Scientist: The target is a PEGA domain-containing protein from Nitrospinaceae, possibly a single domain of it: MQYIQVKYPERRQVLMDDVEVGFTRDREGKECVLEIPEGSHTIRLGGLHDFLPLAQDVDLSQTSRDNPQRLEFIPATDRIPAP

The starting binder is a nanobody: QVQLVESGGGSVQAGGSLRLSCAASGNIRSINVVGWFRQAPGKEREGVAALALFNGRTYYADSVKGRFTVSLDNAKNTVYLQMNSLKPEDTALYYCAARTFFSREGLDDPSEYQYWGQGTQVTVSA

How does it sit?

Colleague: All structures and binding effects here are computed, not measured, and numbering runs sequentially along each chain. CDR3 lies against the target's strands. Its T100 hydrogen-bonds to target D57, F101 rests on Q69, and F102 makes backbone hydrogen bonds with Q56 and E72. Binder R104 forms a salt bridge with target E72, and E105 with K7 and R70. N32 in CDR1 meets target P53, while F54 in CDR2 covers L52, P53 and I74.

Scientist: The first candidate combines F54Y and R104Y, at that hydrophobic patch and the E72 salt bridge. Is the predicted effect on affinity positive, negative or null?

Colleague: Negative, and no reliable pose emerges. Tyrosine cannot replace arginine's charge, and its hydroxyl may suit the patch poorly, but either mutation could be responsible.

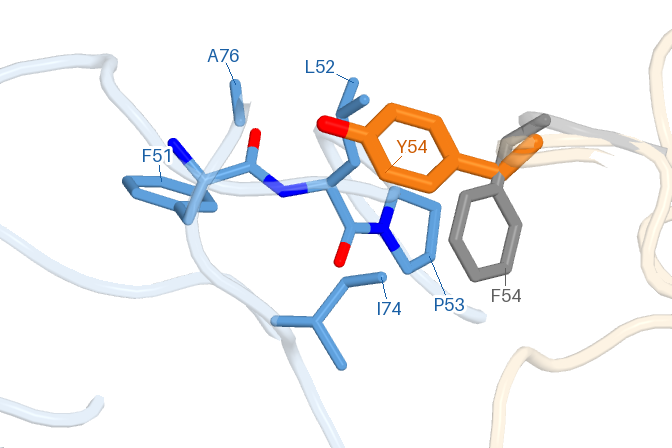
F54Y near target L52, P53 and I74, overlaid on the earlier pose, with the old side chain gray, the new orange and target residues blue. Each close-up shows one of several predicted models, with close polar atoms joined by dashes; the text follows the consensus of the predictions, so the two can differ.

Scientist: F101N and F102Q replace the rings against target Q69 and E72. Is this candidate predicted to bind more tightly than the best design so far?

Colleague: No, less tightly, and its placement is uncertain. Losing both rings probably removes packing that the amides cannot restore.

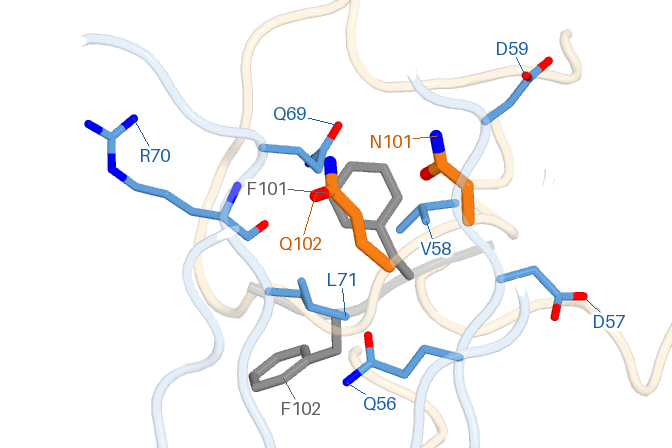
F101N and F102Q overlaid on the earlier pose near target Q56, Q69 and L71.

Scientist: F54W changes the ring on the hydrophobic patch, and S103H a CDR3 serine grazing target R70, L71 and E72. What is the expected impact on binding strength?

Colleague: It decreases, with no dependable pose. Both side chains grow, so crowding is plausible.

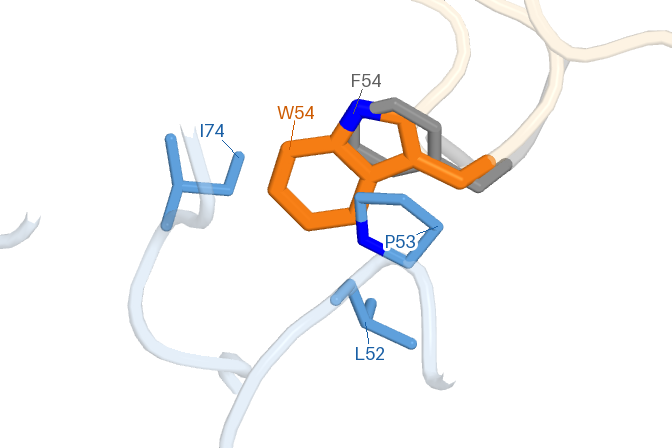
F54W overlaid on the earlier pose beside target L52, P53 and I74.

Scientist: Binder S30 in CDR1 brushes target D57, and F101 lies on Q69. Do S30P and F101L reduce predicted binding?

Colleague: Yes, they reduce it, and the pose is unresolved. Proline may distort CDR1, or leucine may fit less well.

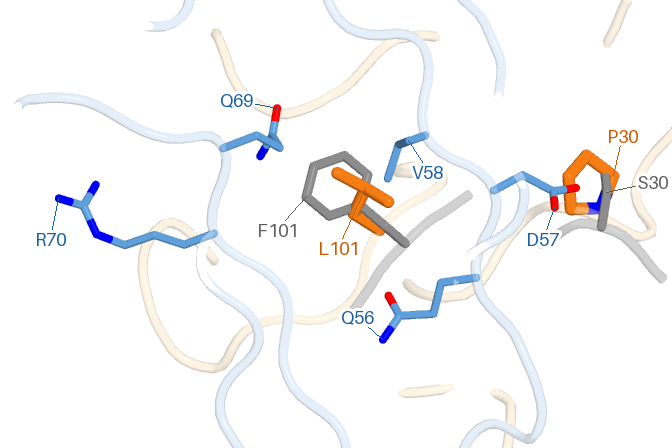
F101L and S30P near target D57, V58 and Q69.

Scientist: Consider S30R, again beside target D57, with Q114K at a CDR3 position lacking steady contact. Do they raise, lower or preserve predicted binding?

Colleague: They raise it, and both carry forward. Binder R30 forms a salt bridge with target D57, and K114 with D59. T100 gains a backbone hydrogen bond to D57, although E105 loses K7. Positive charges probably suit these aspartates, but the credit is shared.

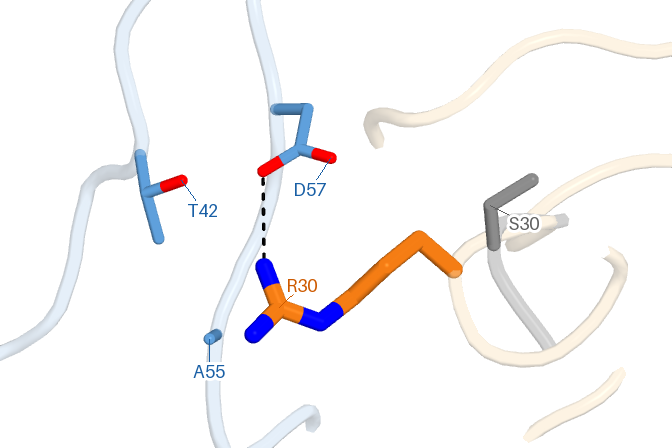
S30R beside target T42, A55 and D57.

Scientist: Binder R57 in CDR2 has no steady contact, and E112 in CDR3 skims target Q69. What effect do R57K and E112N have on computed affinity?

Colleague: Roughly none, so neither is kept. Neither new residue engages the target, suggesting these positions are peripheral.

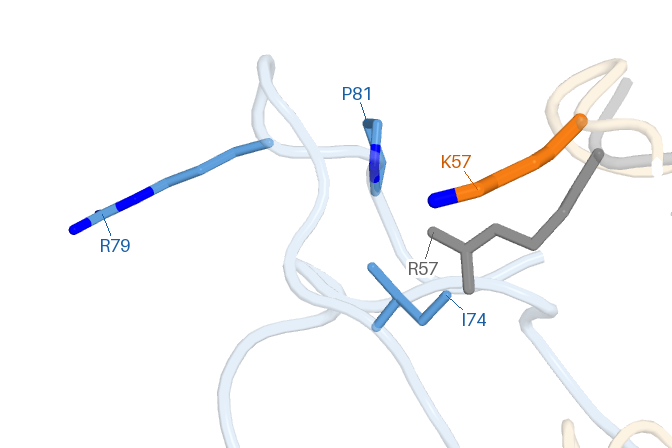
R57K near target I74, R79 and P81.

Scientist: Binder F102 now lies against target E72 and I74, with S103 lightly touching R70 through E72. Do F102L and S103R give tighter predicted binding?

Colleague: No, much weaker, without a trustworthy pose. Leucine offers less surface, and arginine adds bulk and charge near target R70; either might matter.

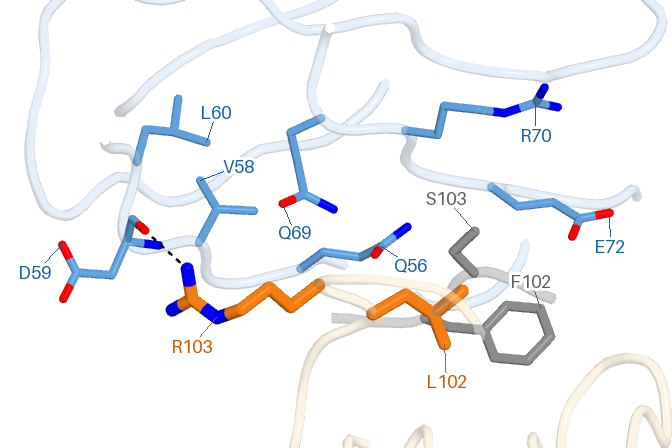
F102L and S103R near target Q56, R70 and E72.

Scientist: What does S103G alone, at that same light contact, do to predicted binding strength?

Colleague: It decreases sharply, and the pose is undetermined. Such slight contacts don't explain it. Perhaps serine holds the shape of CDR3 in a way that glycine and larger residues cannot.

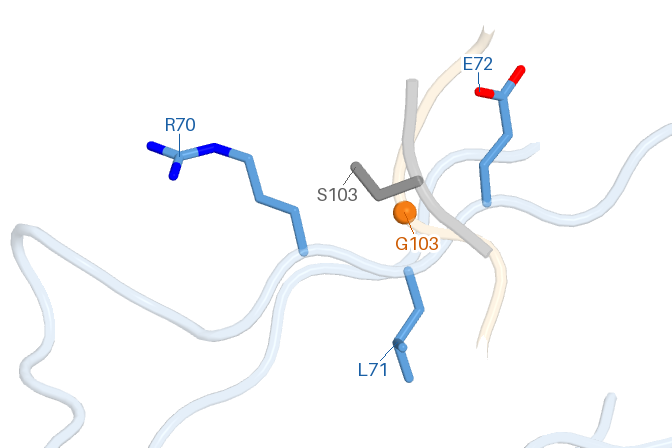
S103G beside target R70, L71 and E72.

Scientist: Binder N32 rests on target P53, and E105 pairs with R70. Are N32G and E105Q expected to reduce binding?

Colleague: Yes, greatly, leaving no clear placement. One removes packing and the other a charge, and their effects cannot be separated.

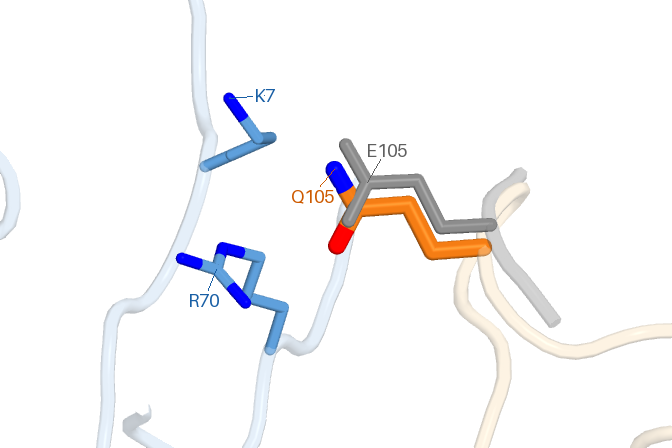
E105Q near target K7 and R70.

Scientist: Consider R30K, at the salt bridge to target D57, together with S103G beside R70 through E72. Does predicted binding rise, fall or hold?

Colleague: It falls steeply, with no settled pose. S103G does that by itself, so this says little about lysine.

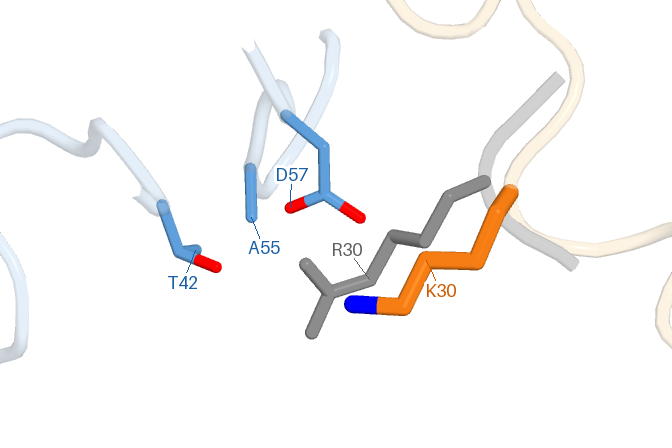
R30K near target T42, A55 and D57.

Scientist: Binder N55 in CDR2 touches target I80, while T100 packs and hydrogen-bonds with D57. Is the modelled effect of N55F and T100E on affinity positive, negative or null?

Colleague: Strongly negative, and the pose is unreliable. Glutamate beside an aspartate probably brings repulsion, though the added ring may contribute.

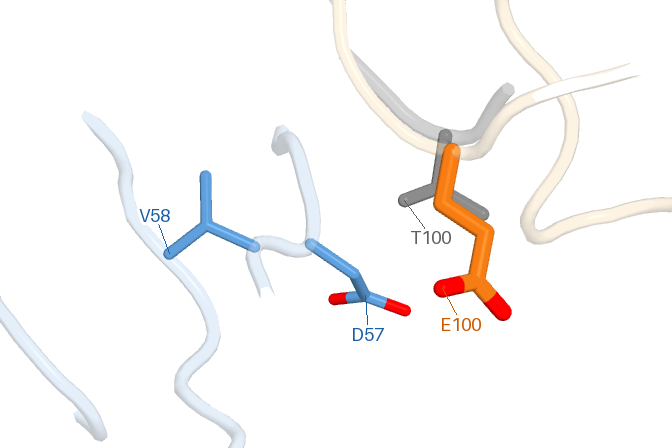
T100E beside target D57 and V58.

Scientist: Binder R29 in CDR1 and A52 in CDR2 make no steady target contact. Does a candidate with R29S and A52L bind more tightly in the predictions?

Colleague: Yes, more tightly, and it becomes the best design so far. Neither new residue engages the target, but F101 gains packing on target L71. The benefit may come indirectly through loop shape; the contacts leave it largely unexplained.

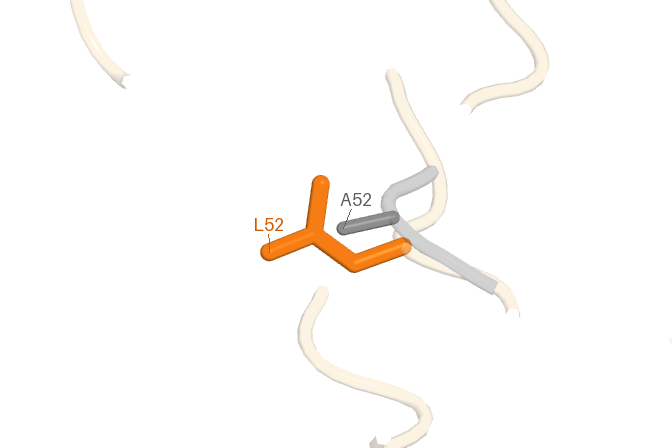
A52L, with no target residue close enough to draw.

Scientist: F54L and R104K revisit the hydrophobic patch and the salt bridge to target E72. What happens to predicted binding strength?

Colleague: It decreases greatly. Binder L54 keeps target L52 and I74 but misses P53. K104 loses the salt bridge and sits near positively charged target K7. CDR1 also loses contacts with P53, A55 and D57. Even conservative replacements apparently fit poorly, at least together.

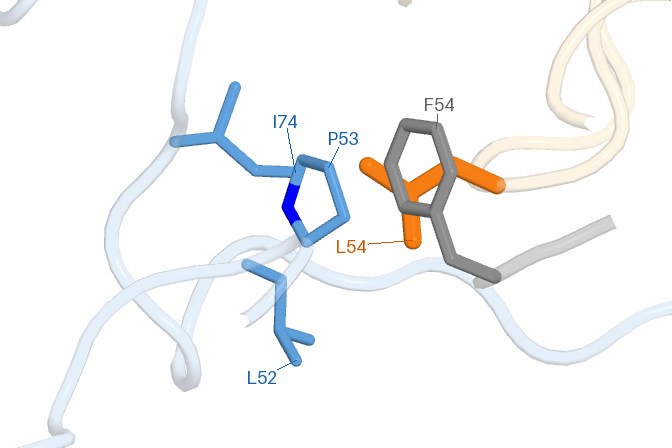
F54L against target L52, P53 and I74.

Scientist: Binder K114 now only brushes target D59. Does K114D reduce predicted binding?

Colleague: Yes, substantially. D114 makes no steady contact, and F101 loses its packing on target Q56 and Q69. Repulsion from D59 may shift CDR3, so charge seems to matter even without close contact.

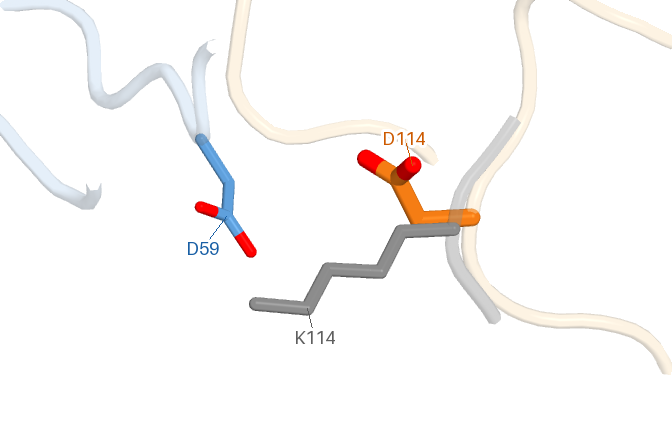
K114D near target D59.

Scientist: Consider G56Y, at a CDR2 glycine grazing target I80, with K114R near D59. Do they raise, lower or preserve modelled binding?

Colleague: They roughly preserve it, and neither is adopted. Binder Y56 reaches target A82 and P83, and R114 forms a salt bridge with D59, while N55 loses I80. The gains and loss may cancel.

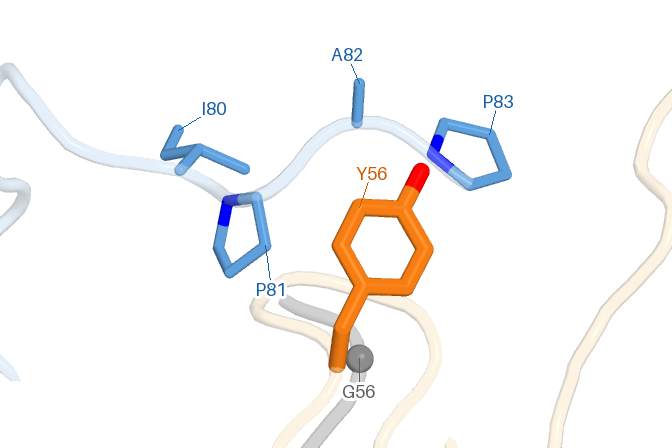
G56Y near target I80, A82 and P83.

Scientist: Binder F101 currently packs against target Q56, V58, Q69 and L71. What is the predicted effect of F101D on affinity?

Colleague: Positive, and it carries forward. D101 hydrogen-bonds to target Q69 and still touches L71. F102 gains P53, although N55 loses I80 and E105 loses its R70 salt bridge. A short hydrogen-bond acceptor may let the loop settle better. The earlier, similar asparagine came with F102Q, which could have masked any benefit.

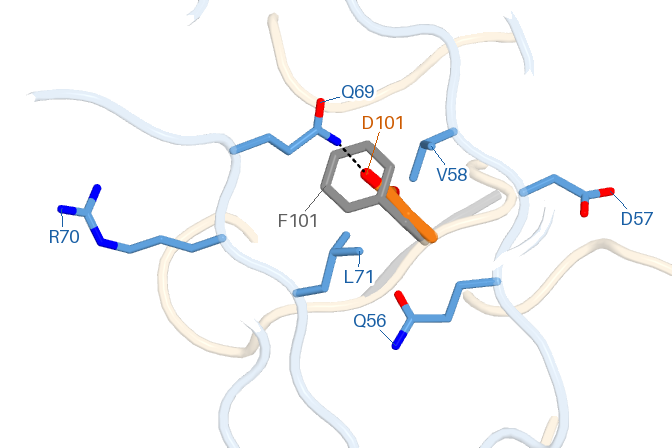
F101D near target Q56, Q69 and L71.

Scientist: Binder R30 pairs with target D57, though near positive R44, and D101 bonds to Q69. Do R30P and D101Y give tighter predicted binding?

Colleague: No, far weaker. P30 only skims D57, and Y101 packs on V58 and Q69 without the hydrogen bond. T100 loses its backbone pairing with D57, and F102 loses P53. Added packing apparently cannot repay the lost polar contacts.

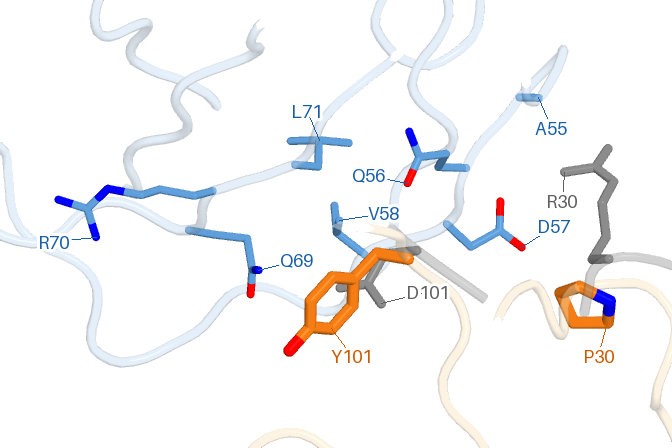
D101Y and R30P near target D57, V58 and Q69.

Scientist: Which design comes out best overall?

Colleague: The one carrying R29S, S30R, A52L, F101D and Q114K. It is predicted to bind far better than the start, with a confidently modelled interface: QVQLVESGGGSVQAGGSLRLSCAASGNISRINVVGWFRQAPGKEREGVAALLLFNGRTYYADSVKGRFTVSLDNAKNTVYLQMNSLKPEDTALYYCAARTDFSREGLDDPSEYKYWGQGTQVTVSA

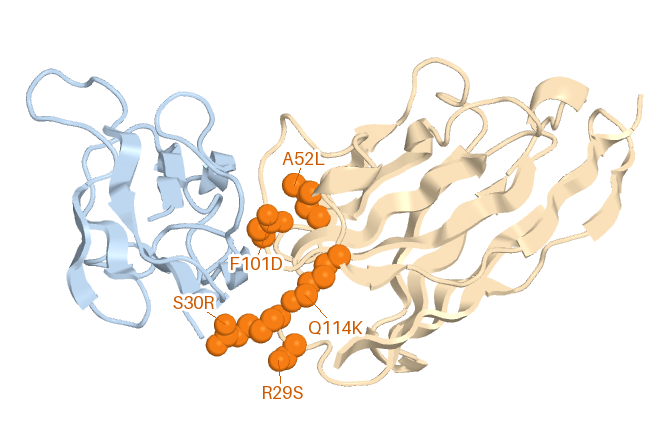
The final complex, target pale blue and binder pale orange, with side chains differing from the start as orange spheres.

Scientist: What does this target want from a binder?

Colleague: The predictions favor CDR3 hydrogen-bonded along the target's strands, with T100 at target D57, F102 at Q56 and E72, and R104 pairing with E72. They favor aspartate at binder position 101 for target Q69, arginine at 30 for D57, and a positive residue at 114 near D59. Binder F54 covers the hydrophobic L52, P53 and I74, with N32 beside P53 and A55.

They disfavor glycine in place of S103 and negative charge at 114, each tested alone. Candidates with proline at 30, glutamate at 100, bulk at 103, or replacements for F54, F102 or R104 also fare worse, though that evidence comes from paired mutations.